Client: My target is an S-protein homolog from Erythranthe guttata, possibly just one domain of it: MRNFIRLYQPAIEEDTIHVSITNQLPPDAGPISVVCKSKDDDLGNHTLTVNQDFHFDFCVKPFVTLFYCSVRWGNKVASFDVYNAMWLISPCESYKSCRYYANDKGIFLGSKFWNNW

My starting design is a 70-residue minibinder: DEELLKDFEEMIKLFKQFLEMLIEFFKNISTLTPEERYKAKKKLERDWEWFQRMMKEFEELFEEEERRRR

Computed backbone of the complex, before any changes:
């Protein structure tokens, strides 16, 4: 009896990737709701008040690893990939760290505009 | 057997994904900065090394199955 998990085991050389999403809305703005998932993981719903963050780490499986998040602010929802192993050149400023920020203008990866509300 | 074929089909799917990344690299190579080209090359090298280890694991599964049938 064969198990596909054996074929997908991380290589010894794989690094851990860190992702964070920070609420950077103006003071007195309501909270945001963050839901992040991959094929195999549901990281749950996280309510973030201004300046709080949600973060998680994972080992990359080439070709396979995909994490995506939905961020809700009132009636606005932004949905976007936060890490994709098929990205040839990582958009993250740090090789191992992808830091996302939600403000009143949209979702930013570092200082770079990433997604509309 | 059907399990071995499924493993092989998955391996072929992953190889196709690697080729897509390689094609993207060559399609965009003239527009990449030296730093971007270096990063893309390292990404491709690490992904290829990982894929080679998967191929070795598949070969071991195939040889193990052949021994069982003798």
């Amino acid at each position: 009896m064969r198990n596909f998990i054996r074929l997908y085991q991380p290589a010894i050389e794989e690094d851990t990737i860190h992702v964070s999403i920070t609420n950077q809305l103006p003071p007195d703005a309501g909270p945001i709701s963050v839901v992040c998932k991959s094929k195999d993981d549901d990281l749950g719903n996280h309510t973030l008040t201004v300046n709080q963050d949600f973060h998680f780490d994972f080992c990359v499986k080439p070709f396979v690893t995909l994490f995506y998040c939905s961020v809700r602010w009132g009636n606005k929802v932004a949905s976007f990939d936060v890490y994709n192993a098929m990205w040839l050149i990582s958009p993250c400023e740090s090789y191992k760290s992808c830091r996302y920020y939600a403000n009143d203008k949209g979702i930013f990866l570092g200082s770079k505009f990433w997604n509309n509300w | 057997d059907e399990e071995l074929l499924k493993d092989f089909e998955e391996m072929i799917k992953l190889f196709k994904q690697f080729l897509e990344m390689l094609i993207e690299f060559f399609k965009n190579i003239s527009t990449l900065t030296p730093e971007e080209r270096y990063k893309a090359k390292k990404k491709l090298e690490r992904d290829w090394e990982w894929f080679q280890r998967m191929m070795k694991e598949f070969e071991e599964l195939f040889e193990e199955e052949e021994r069982r049938r003798r």

Where does it sit?

Consultant: Its two helices lie against a site made mostly of loops. The target presents a hydrophobic stretch formed by Pro62, Phe63, Met86, Leu88 and Ile89, with further contacts at Tyr95 and, near its N-terminus, Arg2 and Phe4. Every structure and every shift in binding here is a computed prediction, with no measurement to confirm it. Each mutant is built on and compared with the incumbent, the best design so far.

Client: Take the binder's glutamate 20 to threonine. Glu20, in the first helix, only grazes the target's Met86.

Consultant: Binding is predicted to stay about the same, so the incumbent stands. Thr20 has no lasting contact, and the binder's Glu24 loses touch with the target's Leu88. Neither contact seems to contribute much.

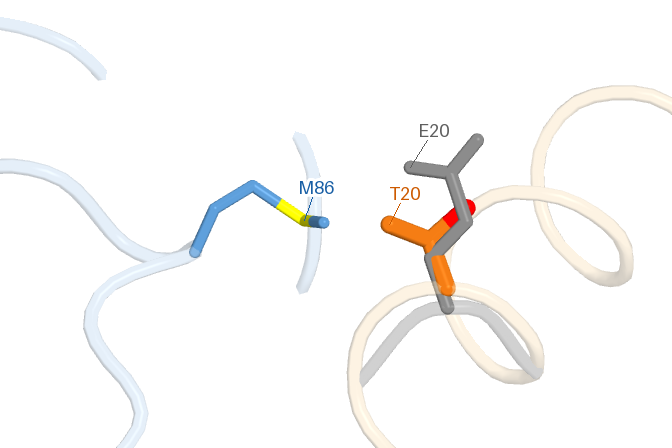
Glutamate 20 to threonine near the target's Met86, with the old side chain gray, the new one orange and target residues blue. Here and below, any dashes link polar atoms that lie close in one sampled model; the discussion ignores those that don't recur across predictions.

Client: What about glutamate 3 to serine? Early in that helix, Glu3 hydrogen-bonds to the backbone of the target's Arg2.

Consultant: No real change in binding is predicted, and Glu3 stays. Serine only brushes Arg2. The lost hydrogen bond is probably worth little at an edge where water can replace it.

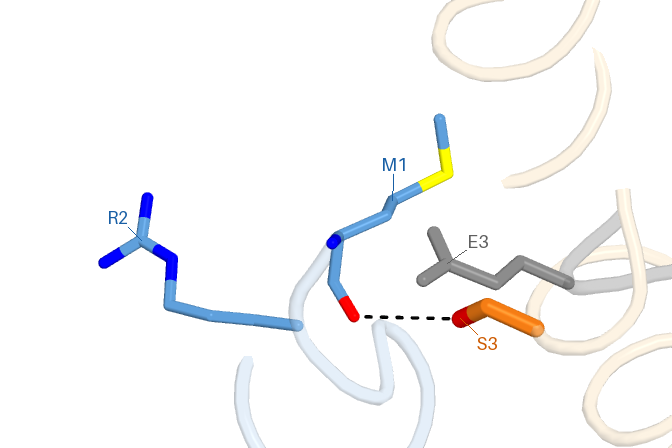
Glutamate 3 to serine, with the target's Met1 and Arg2.

Client: And glutamate 49 to arginine, in the second helix? Glu49 has no steady partner on the target.

Consultant: That edit is predicted to weaken binding and is dropped. Arg49 finds no partner either, so the contacts don't explain it. Reversing the charge might disturb the binder's own electrostatics.

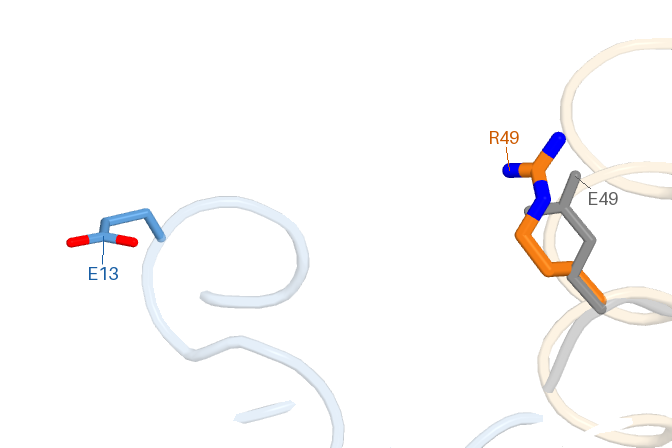
Glutamate 49 to arginine, with the target's Glu13.

Client: Asp1, at the binder's tip, skims the target's Arg2. What does aspartate 1 to glutamine do?

Consultant: It leaves predicted binding essentially level, and the incumbent is unchanged. Gln1 has no regular contact. Chain ends are often mobile, which may be why the charge matters so little.

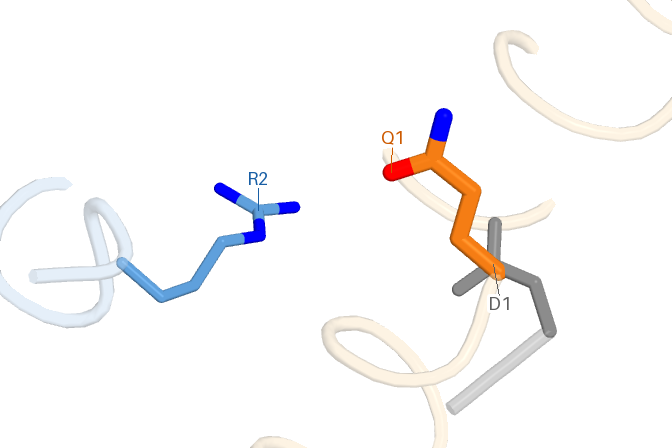
Aspartate 1 to glutamine, with the target's Arg2.

Client: How about leucine 44 to tyrosine? Leu44, in the second helix, rests against the target's Leu88.

Consultant: This mutant is predicted to diminish binding sharply, so Leu44 stays. No reliable bound arrangement emerges, leaving no new contacts to describe. A large ring with a polar hydroxyl plausibly cannot fit where leucine does.

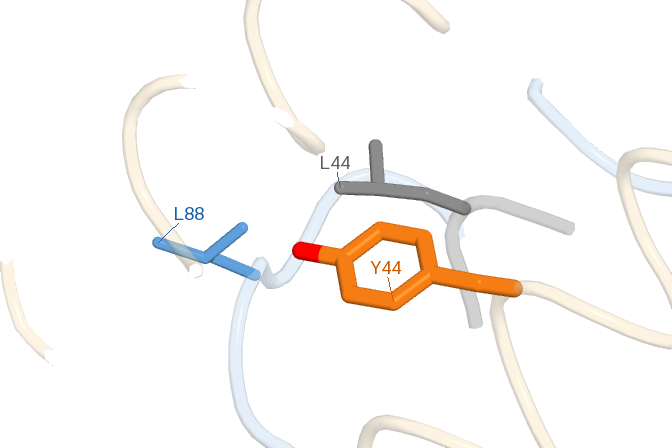
Leucine 44 to tyrosine, with the target's Leu88.

Client: In the first helix, Leu14 lies against the target's Phe63. What happens with leucine 14 to methionine?

Consultant: It is predicted to boost binding, and this mutant becomes the incumbent. Met14 still meets Phe63, while the binder's Asp7 picks up the target's Ile5. With the partner unchanged, my inference is that a flexible, unbranched side chain fits the aromatic ring more closely.

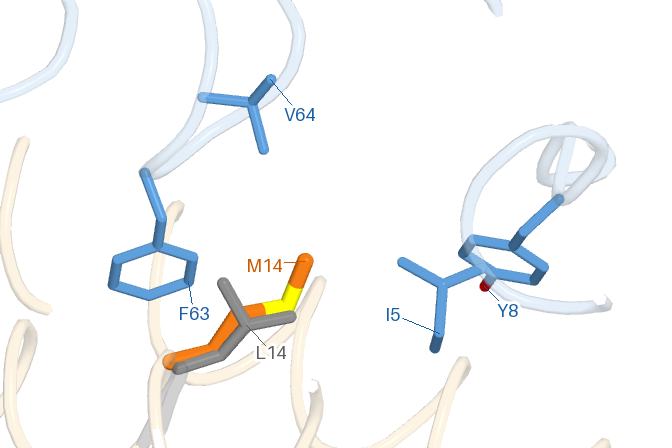
Leucine 14 to methionine, with the target's Ile5, Tyr8, Phe63 and Val64.

Client: Then methionine 21 to aspartate? In this incumbent, Met21 reaches from the first helix to the target's Met86.

Consultant: The edit is predicted to weaken binding and is not kept. The binder shifts, with Asp21 scarcely reaching the target's Phe63 and Leu88. The binder's Lys39 gains contact with the target's Ile89 and hydrogen bonds to its backbone at Ser90 and Cys92. But the binder's Glu24 and Phe25 leave Leu88, and its Ala40 leaves Ile89. A short, charged side chain probably suits this oily surface poorly.

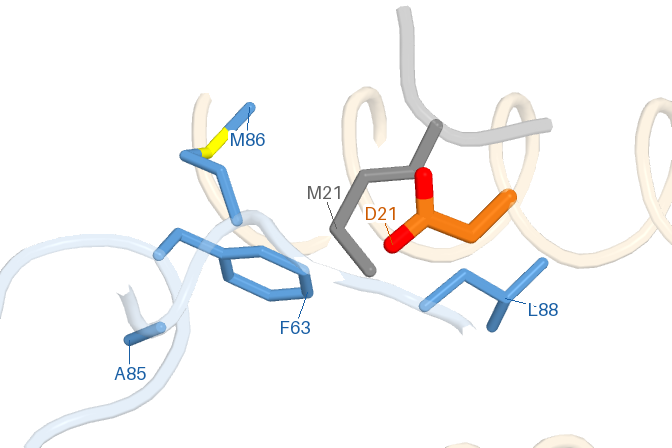
Methionine 21 to aspartate, with the target's Phe63, Ala85, Met86 and Leu88.

Client: Trp50, in the second helix, spreads over the target's Tyr8, Lys61, Pro62 and Phe63. What about tryptophan 50 to phenylalanine?

Consultant: Against this incumbent it is predicted to diminish binding, so tryptophan stays. Phe50 keeps Pro62 and Phe63 but loses Tyr8 and Lys61. The smaller ring seems to cover less of the site in this setting.

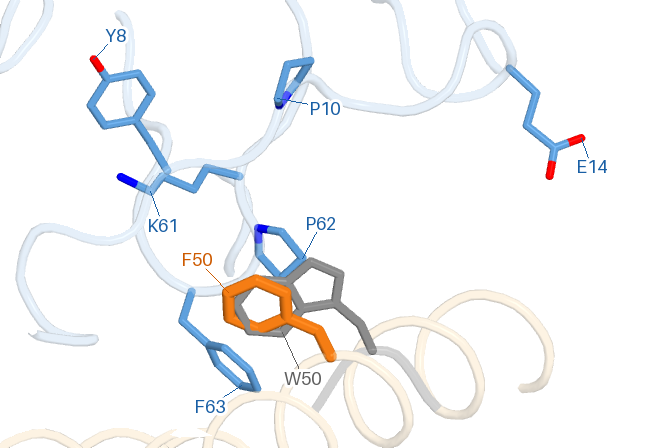
Tryptophan 50 to phenylalanine, with the target's Tyr8, Pro10, Glu14, Lys61, Pro62 and Phe63.

Client: And aspartate 7 to serine? Asp7, in the first helix, hydrogen-bonds to the target's Asn3 and leans on its Phe4 and Ile5.

Consultant: Binding is predicted to weaken, and Asp7 is retained. Ser7 trades those contacts for a hydrogen bond to the backbone of Phe4, and the binder's Trp50 gains the target's Pro10. Serine is likely too small to replace the packing.

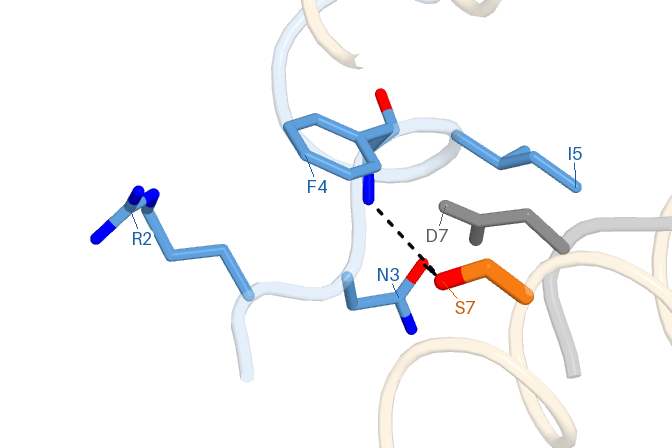
Aspartate 7 to serine, with the target's Arg2, Asn3, Phe4 and Ile5.

Client: Consider methionine 21 to leucine, with Met21 still touching the target's Met86.

Consultant: This one is predicted to strengthen binding, making an incumbent with both Met14 and Leu21. Leu21 contacts the target's Phe63, Met86 and Leu88 together. The binder's Gln17 gains a hydrogen bond to the backbone of Phe63, though its Asp7 lets go of the target's Ile5. Leucine has roughly aspartate's shape without the charge, so the position appears to favor a branched, nonpolar group bridging these loops.

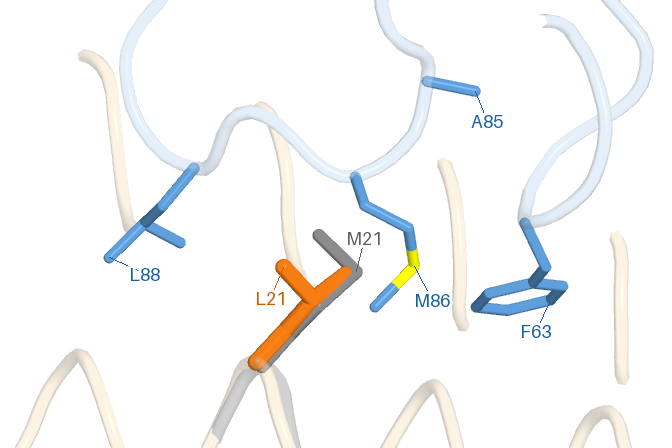
Methionine 21 to leucine, with the target's Phe63, Ala85, Met86 and Leu88.

Client: Leu32, in the loop between the helices, touches the target's Ile89. How does leucine 32 to phenylalanine fare?

Consultant: It is predicted to weaken binding greatly and is discarded. The binder docks differently, with Phe32 on the target's Phe63 and Val64. The ring may be too bulky beside Ile89, though such a rearrangement makes a single cause hard to assign.

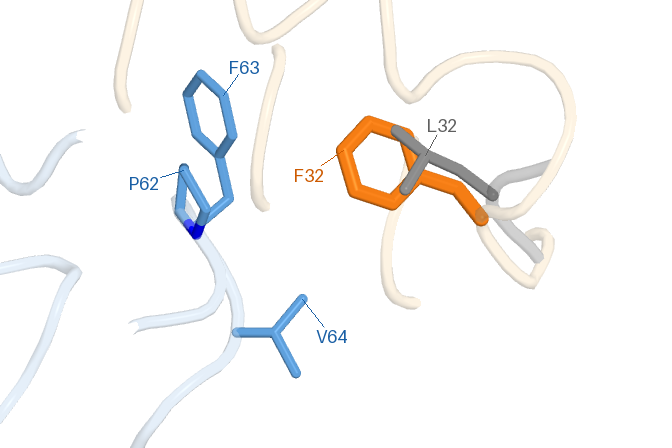
Leucine 32 to phenylalanine, with the old binder laid onto the new pose and the target's Pro62, Phe63 and Val64 drawn.

Client: What of phenylalanine 25 to isoleucine? Phe25, late in the first helix, presses on the target's Leu88.

Consultant: That is predicted to diminish binding substantially, so Phe25 remains. Ile25 still touches Leu88, but the binder's Ala40 loses the target's Ile89, while its Leu61 gains the target's Leu7. These small changes hardly explain so large an effect. Perhaps the ring also braces the two helices around Leu88.

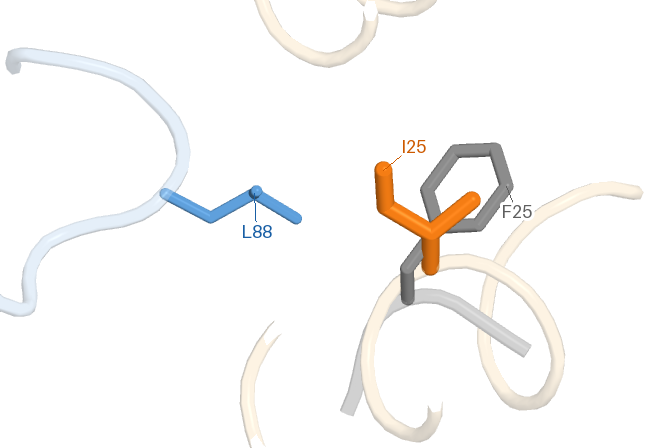
Phenylalanine 25 to isoleucine, with the target's Leu88.

Client: And lysine 6 to glutamate? Lys6, in the first helix, has no consistent target contact.

Consultant: Predicted binding barely moves, and the incumbent holds. Glu6 has no partner either. The binder's Asp7 regains the target's Ile5 without evident benefit, suggesting that contact alone counts for little.

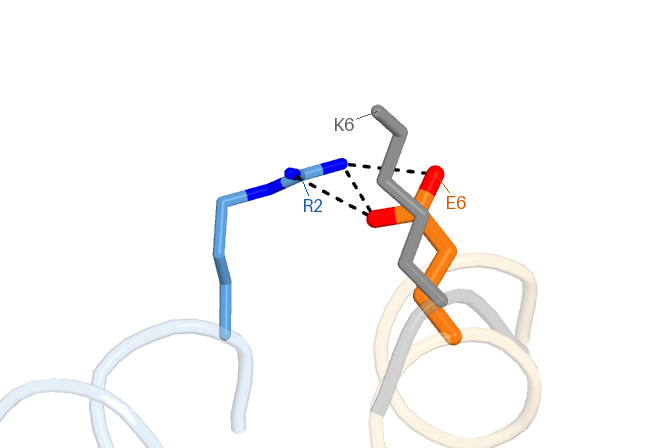
Lysine 6 to glutamate, with the target's Arg2.

Client: Phe51, in the second helix, just brushes the target's Phe63. What does phenylalanine 51 to tyrosine do?

Consultant: It is predicted to leave binding much as it is, so Phe51 stays. Tyr51 does settle against Phe63, but the cost of accommodating a hydroxyl may offset the extra contact.

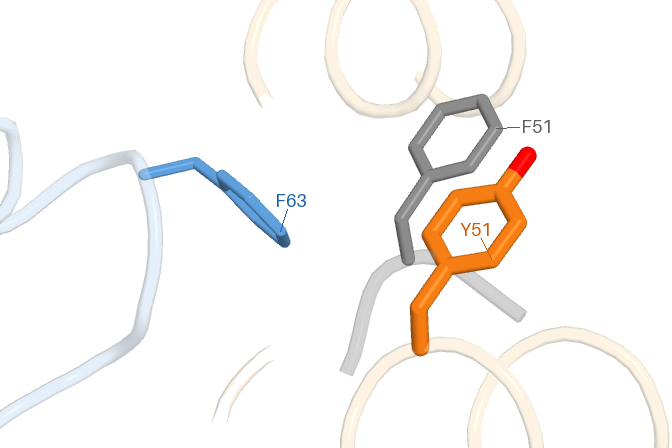
Phenylalanine 51 to tyrosine, with the target's Phe63.

Client: What about tryptophan 50 to phenylalanine on the present incumbent, where Trp50 touches the target's Pro62 and Phe63?

Consultant: Here binding is predicted to hold roughly steady, and Trp50 is kept. Phe50 retains both contacts and adds the target's Tyr8, while the binder's Glu57 gains the target's Leu7. Earlier, with Met21, this edit gave up contacts. With Leu21 it gives up none, so the value of the larger ring seems to depend on the rest of the interface.

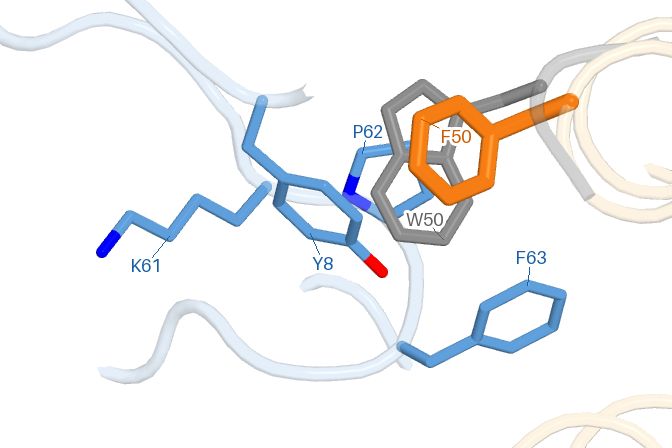
Tryptophan 50 to phenylalanine, with the target's Tyr8, Lys61, Pro62 and Phe63.

Client: How about glutamate 24 to tryptophan? Glu24, in the first helix, lies along the target's Leu88.

Consultant: The mutant is predicted to diminish binding and is set aside. Trp24 touches the target's Ile89 as well as Leu88, so lost contact is not the explanation. The bulky ring may fit awkwardly, or glutamate's charge may be useful here.

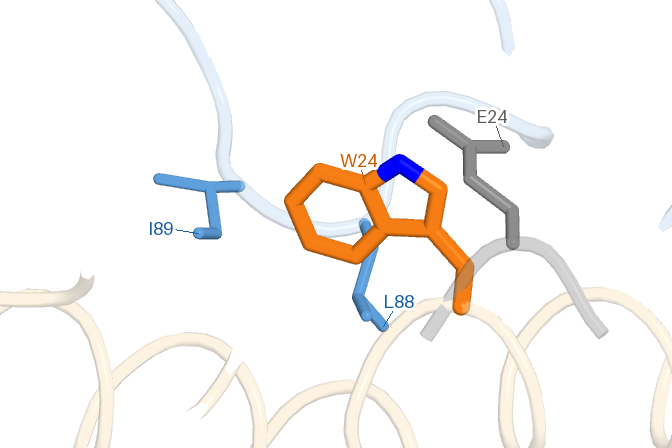
Glutamate 24 to tryptophan, with the target's Leu88 and Ile89.

Client: And arginine 46 to lysine? Arg46, in the second helix, rests on the target's Tyr95.

Consultant: No appreciable change in binding is predicted, so Arg46 stays. Lys46 forms a salt bridge with the target's Asp15 instead, and the binder's Asp7 again reaches the target's Ile5. It looks like an even trade between two positive side chains.

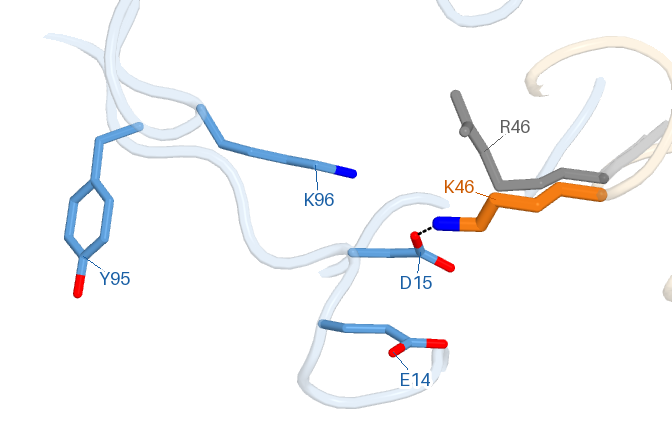
Arginine 46 to lysine, with the target's Glu14, Asp15, Tyr95 and Lys96.

Client: Which design comes out best overall?

Consultant: The one carrying leucine 14 to methionine and methionine 21 to leucine: DEELLKDFEEMIKMFKQFLELLIEFFKNISTLTPEERYKAKKKLERDWEWFQRMMKEFEELFEEEERRRR

Together these edits are predicted to strengthen binding greatly over the start, and the modelled interface is a confident one.

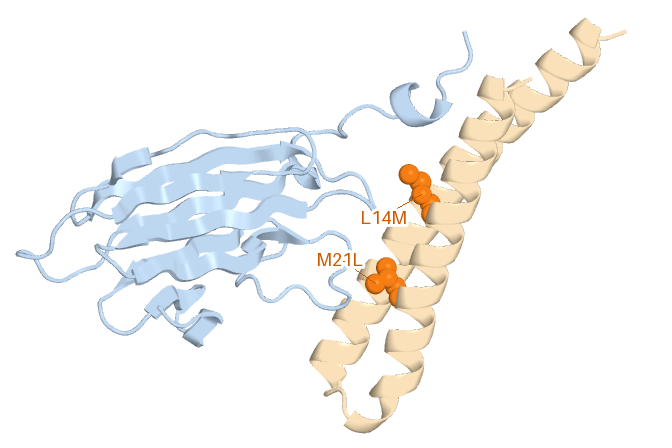
The whole final complex, with the target pale blue, the binder pale orange and the side chains that differ from the start as orange spheres.

Client: So what does this target want from a binder?

Consultant: The predictions favor closely fitted hydrophobic packing around its Phe63, Met86, Leu88 and Ile89. On the binder, that means flexible methionine at 14 against Phe63 and leucine at 21 bridging the loops, with Gln17 hydrogen-bonding to the target's backbone nearby. They also favor keeping the binder's Phe25 and Leu44 on Leu88, and its Leu32 on Ile89. Position 50 takes an aromatic ring over the target's Pro62 and Phe63, with tryptophan the safer choice.

Toward the edge, the predictions favor keeping the binder's Asp7 by the target's Phe4, along with its Glu24 and Glu49. Binder positions 1, 3, 6, 20, 46 and 51 tolerate the edits tried. What they disfavor is a negative charge at 21, larger rings at 24, 32 or 44, smaller side chains at 7 or 25, and arginine at 49. An added contact is not enough by itself, since the predicted gains come from modest changes of shape within the hydrophobic patch.